Scientist: How does a nanobody grip a site where hydrophobic side chains on strands lie beside loops offering backbone hydrogen bonds? The target is a cupin type-2 domain-containing protein from Streptomyces.

Target sequence: MGGQQATVRTAGARKPSAPAGRKIVIPPGGCTGWHYHRVRLDAVVLAGTLTRVLHDGTIAVHRAGTAFVEPAGIRHLHLGHNLGSEPVVLHVTPALPPGTPFSIPAPAPHGVTPAVCREHAGEPVPPG

Starting nanobody: EVQVVESGGGLVQPGGSLRLSCAASGFSSSARVLAIGWYRQAPGNQHERVAIILLSGMKMYPDSVKGRFTISRDNAKNTGYLQMNSLKSEDTAVYYCATILASPSSPPKEYWGQGTQVTVSS

Predicted complex (target, then binder):
Amino acid sequence: MGGQQATVRTAGARKPSAPAGRKIVIPPGGCTGWHYHRVRLDAVVLAGTLTRVLHDGTIAVHRAGTAFVEPAGIRHLHLGHNLGSEPVVLHVTPALPPGTPFSIPAPAPHGVTPAVCREHAGEPVPPG
Amino acid sequence: EVQVVESGGGLVQPGGSLRLSCAASGFSSSARVLAIGWYRQAPGNQHERVAIILLSGMKMYPDSVKGRFTISRDNAKNTGYLQMNSLKSEDTAVYYCATILASPSSPPKEYWGQGTQVTVSS
């Protein structure tokens, strides 16, 4: 069962079908704004390098090709920030039922200066 | 070789002020210092974050220092500063600067200085 020998020219040709979700594009200097989610979300960084700021001041940096989890609930307030020079592209799952907000905006946590970035929202990505 | 060097520590009376500096060097011009942070450790304690500044200028402070400490950075010099006002004996600690560097060619990485002592003594 070792699938090592497939020498077909398939660079990018066989992409796994993406589950329904949301594509978020954050241009250089942009951010998601402070927010939280009602459900756990799984995210993949498709391009760029994402800097996440968590409610407790933790800084997590994720480059393209990596994944992370955003836990549910207001206790997990956070902000995604693009401090690089290239666009950040994320694919976030799962898709949410119609009428369910993807993100719930919230004020910056106590002790954080006002955002110095342009806020951007993601767009839904239909099932592949 | 990446270096992070703190300076500006010393002995000061309660109510006094100090300004710490953090200089980062030894990396290629394609690298970016995404964040500069100040942390402190008193004997027997874990590191406590006291300020962070992002490349964008966004700043974060815990309640223990808010209104008394101000972080800033000079992006052209890759240098961060911590202005510490209204110092209290509880601020006595070794202060460490930490940086987060990222470049197109390597994973993001944290670099720490060796620390500078701040002593607030009545």

Colleague: The structures and outcomes here all come from calculation, not measurement. With each chain numbered sequentially, the binder's CDR2 hydrogen-bonds to the backbone of target G111 and T113, while all three CDRs share a hydrophobic patch including target V53, I59, V61 and L83. Each variant is compared with the template, the best design so far.

Scientist: What does P108L do in the binder's CDR3?

Colleague: Predicted binding is essentially unchanged. Leucine keeps proline's contact with target V61 and reaches target R63, which also gains a hydrogen bond from the backbone of binder S103. Losses elsewhere, including binder P107's contact with that arginine, may offset this. Proline stays.

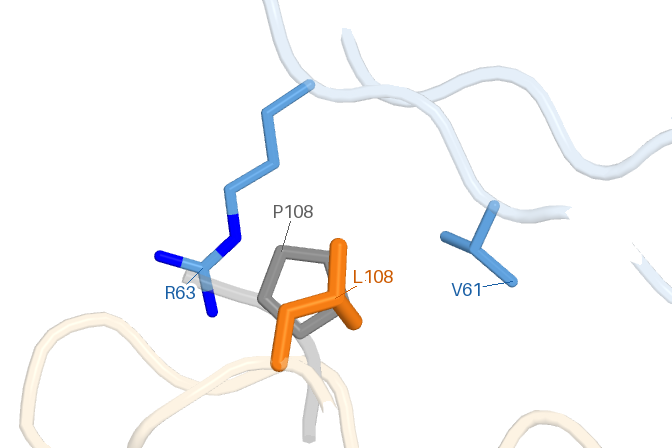
P108L beside target V61 and R63, with the old side chain gray, the new one orange and target residues blue. In every panel, a dashed line is a polar contact in that particular model; only those that persist from model to model count as bonds in the text.

Scientist: And I52M, in CDR2?

Colleague: The calculation has no real preference. Isoleucine rests against target I59, whereas methionine only grazes it, suggesting that this contact contributes little.

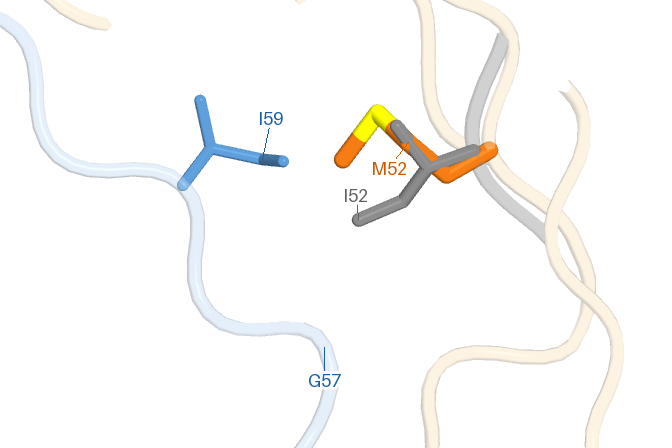
I52M with target G57 and I59.

Scientist: What about M60Y, also in CDR2?

Colleague: It is about level by the score, so methionine stays. However, the binder docks differently: methionine lies against target V53, I59 and V112, while tyrosine meets target L46. The tie therefore doesn't show that tyrosine fits the original site.

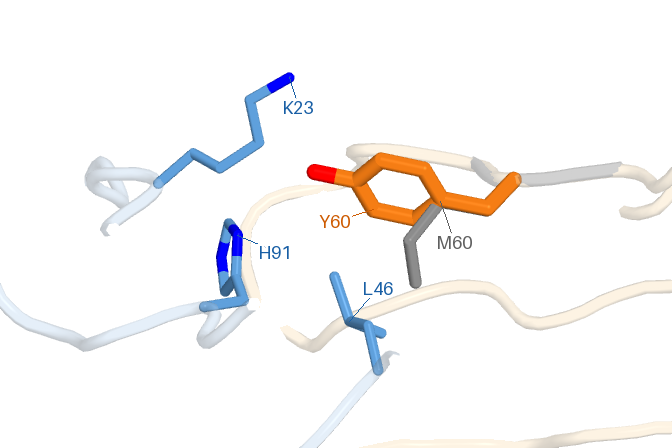
M60Y with target K23, L46 and H91, the old binder laid onto the new pose.

Scientist: How does L54Y fare in that loop?

Colleague: It is strongly disfavored by the calculation. Leucine sits just within reach of target V53, I59, H81 and L83. With tyrosine, the binder cannot be placed reliably, so crowding by the ring is only a guess.

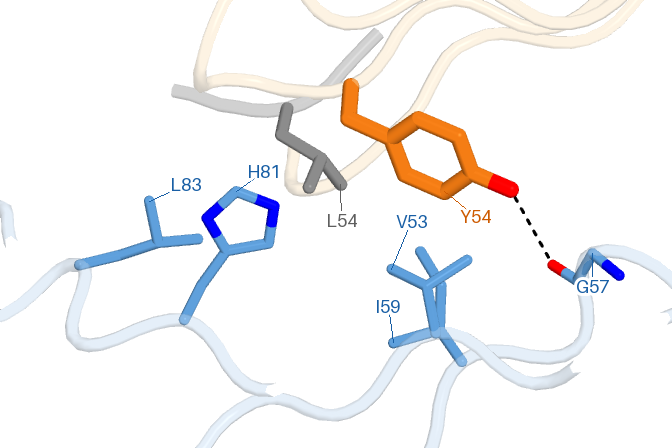
L54Y with target V53, I59, H81 and L83.

Scientist: And L54D, at the same position?

Colleague: Predicted binding is greatly reduced, again without a trustworthy pose. Burying a charge among leucine's largely nonpolar neighbors would be costly. Together, the two mutations suggest a need for a medium-sized hydrophobic side chain.

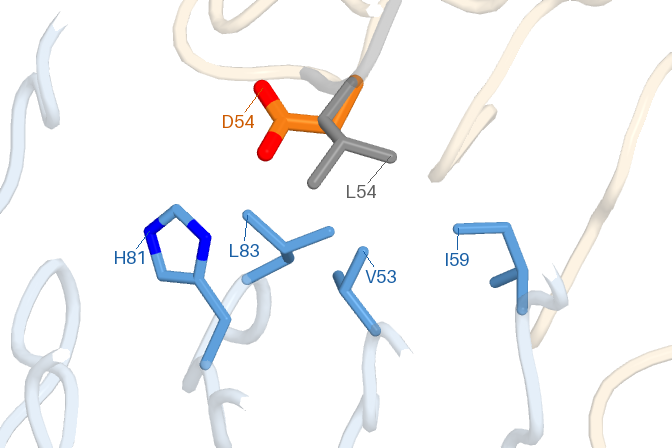
L54D laid onto the template's pose, with target V53, I59, H81 and L83.

Scientist: What happens with M60F?

Colleague: The modelled interaction gets weaker. Phenylalanine keeps target V112 but exchanges V53 and I59 for target D56, G57 and G111. Neither aromatic replacement preserves methionine's contacts, so a flexible chain may follow this hydrophobic surface better.

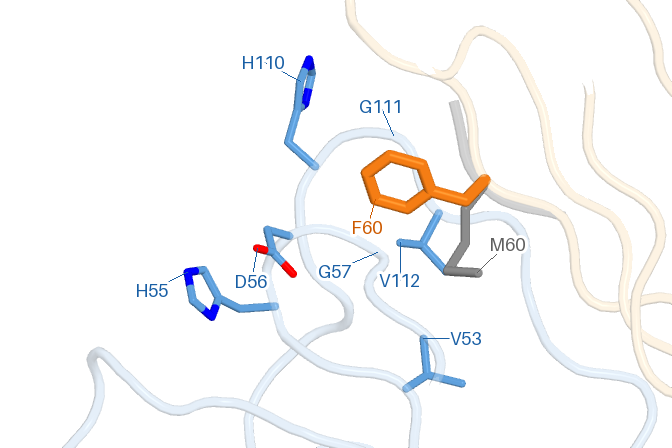
M60F with target V53, D56, G57, G111 and V112.

Scientist: What about its neighbor, with K59A?

Colleague: Predicted binding is greatly improved, and this variant becomes the template. Alanine gives up lysine's packing against target T113 but keeps both hydrogen bonds to it, which use the binder's backbone. Binder R49 also loses its bond to target D56. The contacts don't explain the gain, though confining a long, charged side chain may have carried a cost.

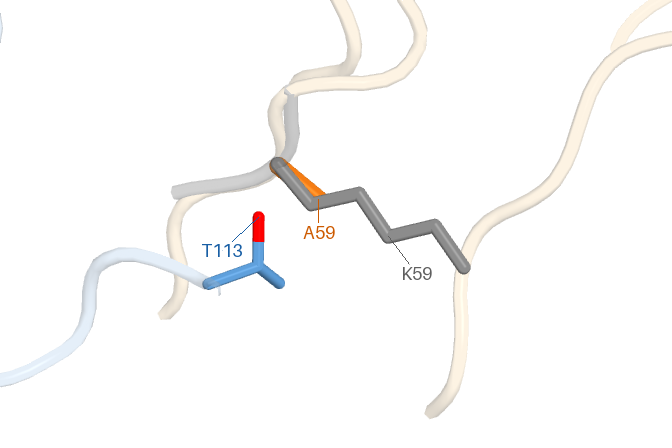
K59A with target T113.

Scientist: Back in CDR3, what does P108E do?

Colleague: It is expected to hurt. Both residues touch target V61, so that contact is not lost. Glutamate may be a poorer partner for valine than the nonpolar proline or leucine.

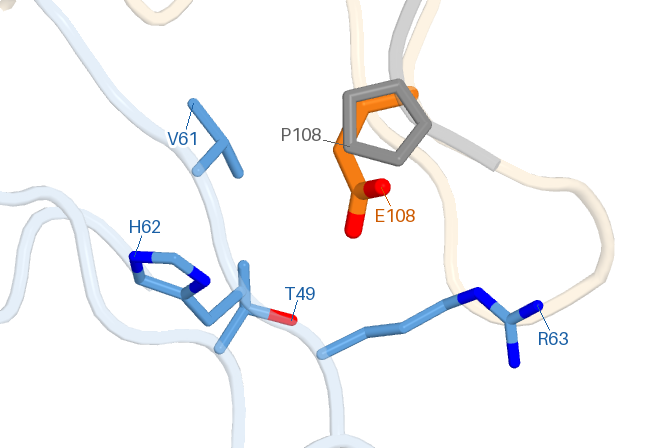
P108E with target T49, V61, H62 and R63.

Scientist: And L34F, in CDR1?

Colleague: It is far inferior by the score. Phenylalanine retains leucine's contacts with target V61 and L83 and adds target T49. Touching more need not mean fitting better, and the ring may be too bulky here.

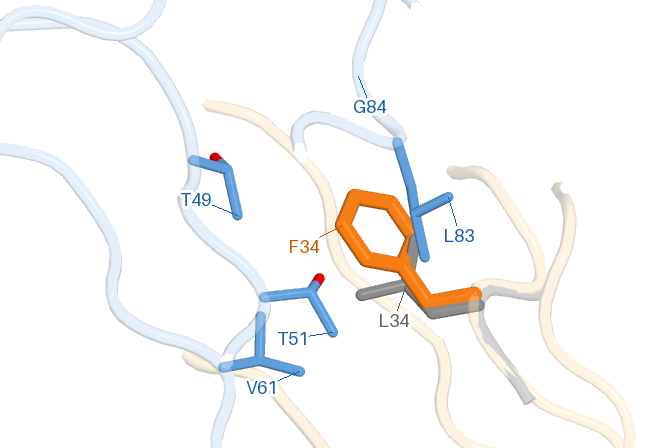
L34F with target T49, V61 and L83.

Scientist: How about S56E, in CDR2?

Colleague: The modelled interaction gets much weaker. Serine lies at the fringe of target H81, L83 and V116, while the glutamate variant has no dependable pose. Perhaps that space cannot accept a longer, charged group.

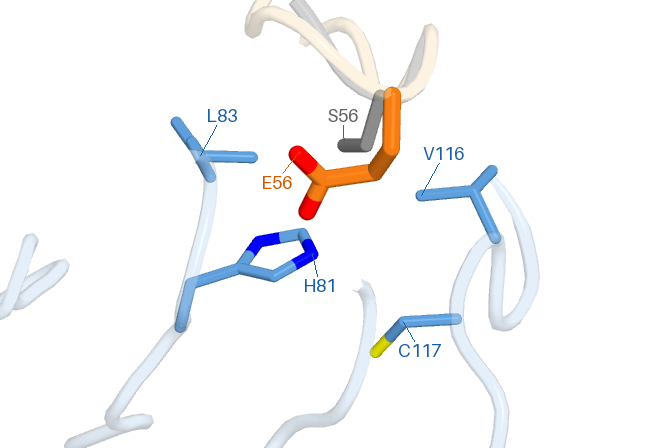
S56E laid onto the template's pose, with target H81, L83, V116 and C117.

Scientist: What does A59T do?

Colleague: The calculation strongly disfavors it. Only the backbone-to-backbone bond survives of alanine's two hydrogen bonds with target T113. Threonine branches close to the main chain and may disturb its alignment. Binder R49 regains its bond to target D56, evidently without compensating.

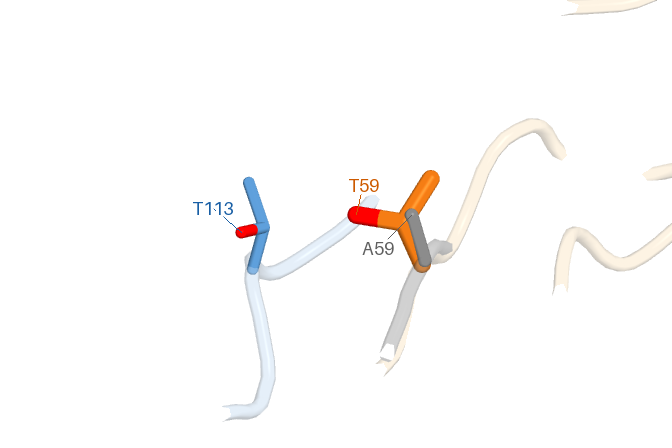
A59T with target T113.

Scientist: And I52P?

Colleague: Predicted binding hardly changes, so the template stands. Proline sits against target I59, which isoleucine only brushes in this template. Nearby contacts reshuffle, with target V53 passing from binder M60 to binder L54. Position 52 seems tolerant of different nonpolar shapes.

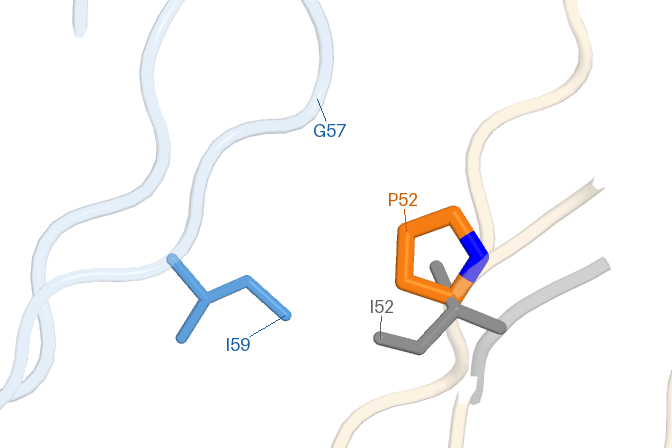
I52P with target G57 and I59.

Scientist: What about Y61N, at the end of CDR2?

Colleague: Predicted binding is reduced. Asparagine makes the same backbone hydrogen bond with target G111 as tyrosine, so the contacts leave this unexplained. The ring might help support the binder's own structure.

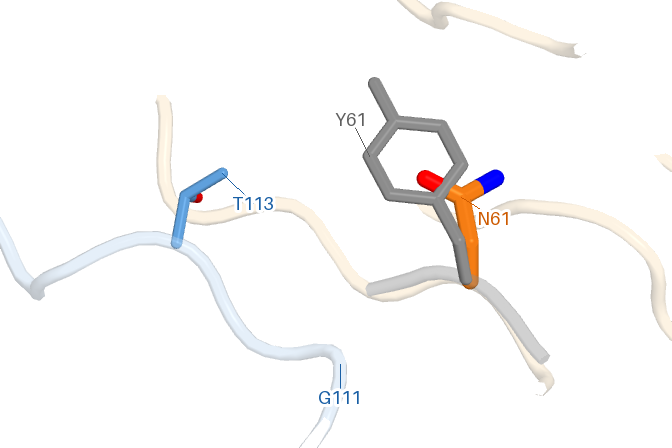
Y61N with target G111 and T113.

Scientist: How does G57Y fare in the binder's CDR2?

Colleague: It is favored by the calculation and joins K59A in the template. Glycine scarcely reaches target T113, whereas tyrosine lies against target V116. Binder S56 gains hydrogen bonds to target H81 and the V116 backbone, and binder M58 reaches target W34, although binder R49 stops packing against target G57. The ring plausibly settles the two loops together.

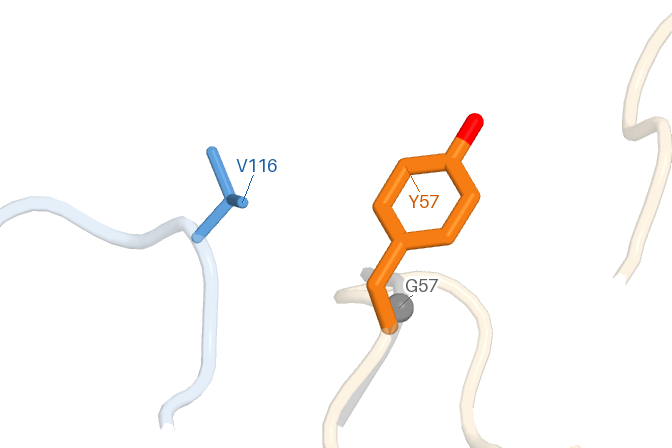
Binder G57Y with target V116.

Scientist: With that tyrosine present, what does A59K do?

Colleague: The modelled interaction weakens. Lysine again leans on target T113, and both hydrogen bonds persist. Alanine is thus preferred with either glycine or tyrosine at binder position 57, despite touching less.

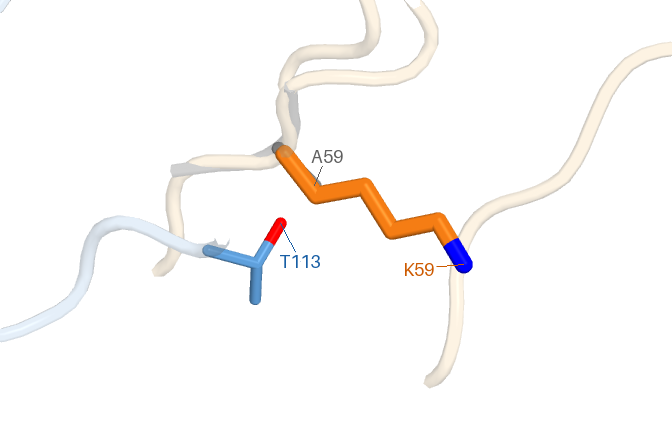
A59K with target T113.

Scientist: Which design is best overall?

Colleague: The one carrying G57Y and K59A, which is far superior to the start by the score and has a confidently predicted interface.

Final nanobody: EVQVVESGGGLVQPGGSLRLSCAASGFSSSARVLAIGWYRQAPGNQHERVAIILLSYMAMYPDSVKGRFTISRDNAKNTGYLQMNSLKSEDTAVYYCATILASPSSPPKEYWGQGTQVTVSS

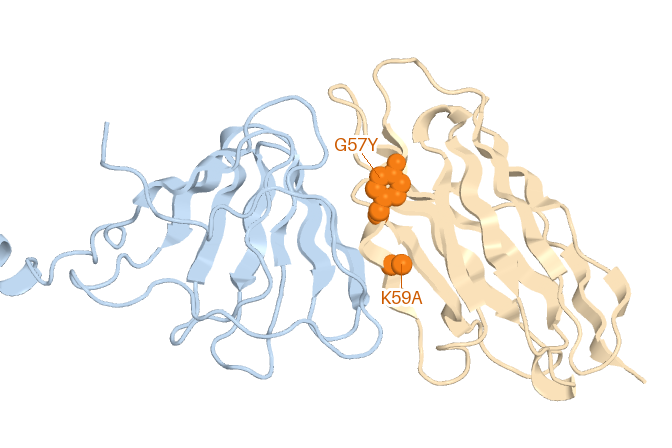
The final complex, with the target pale blue, the binder pale orange and the side chains changed by G57Y and K59A as orange spheres.

Scientist: So what does this target want from a binder?

Colleague: The predictions favor a CDR2 whose backbone pairs with the target loop at G111, T113 and V116. Along that stretch of the binder, they prefer small serine at 56, tyrosine at 57 and 61, and alanine at 59. They also favor moderately sized or flexible hydrophobic side chains over the target's strands: leucine at binder 34 and 54, and methionine at 60. Binder M58 makes broad contacts too, though no variant tests it.

Binder positions 52 and 108 tolerate the nonpolar replacements tried. The calculations argue against aromatic rings at binder 34 and 54, phenylalanine at 60, acidic side chains at 54, 56 and 108, lysine or threonine at 59, and asparagine at 61.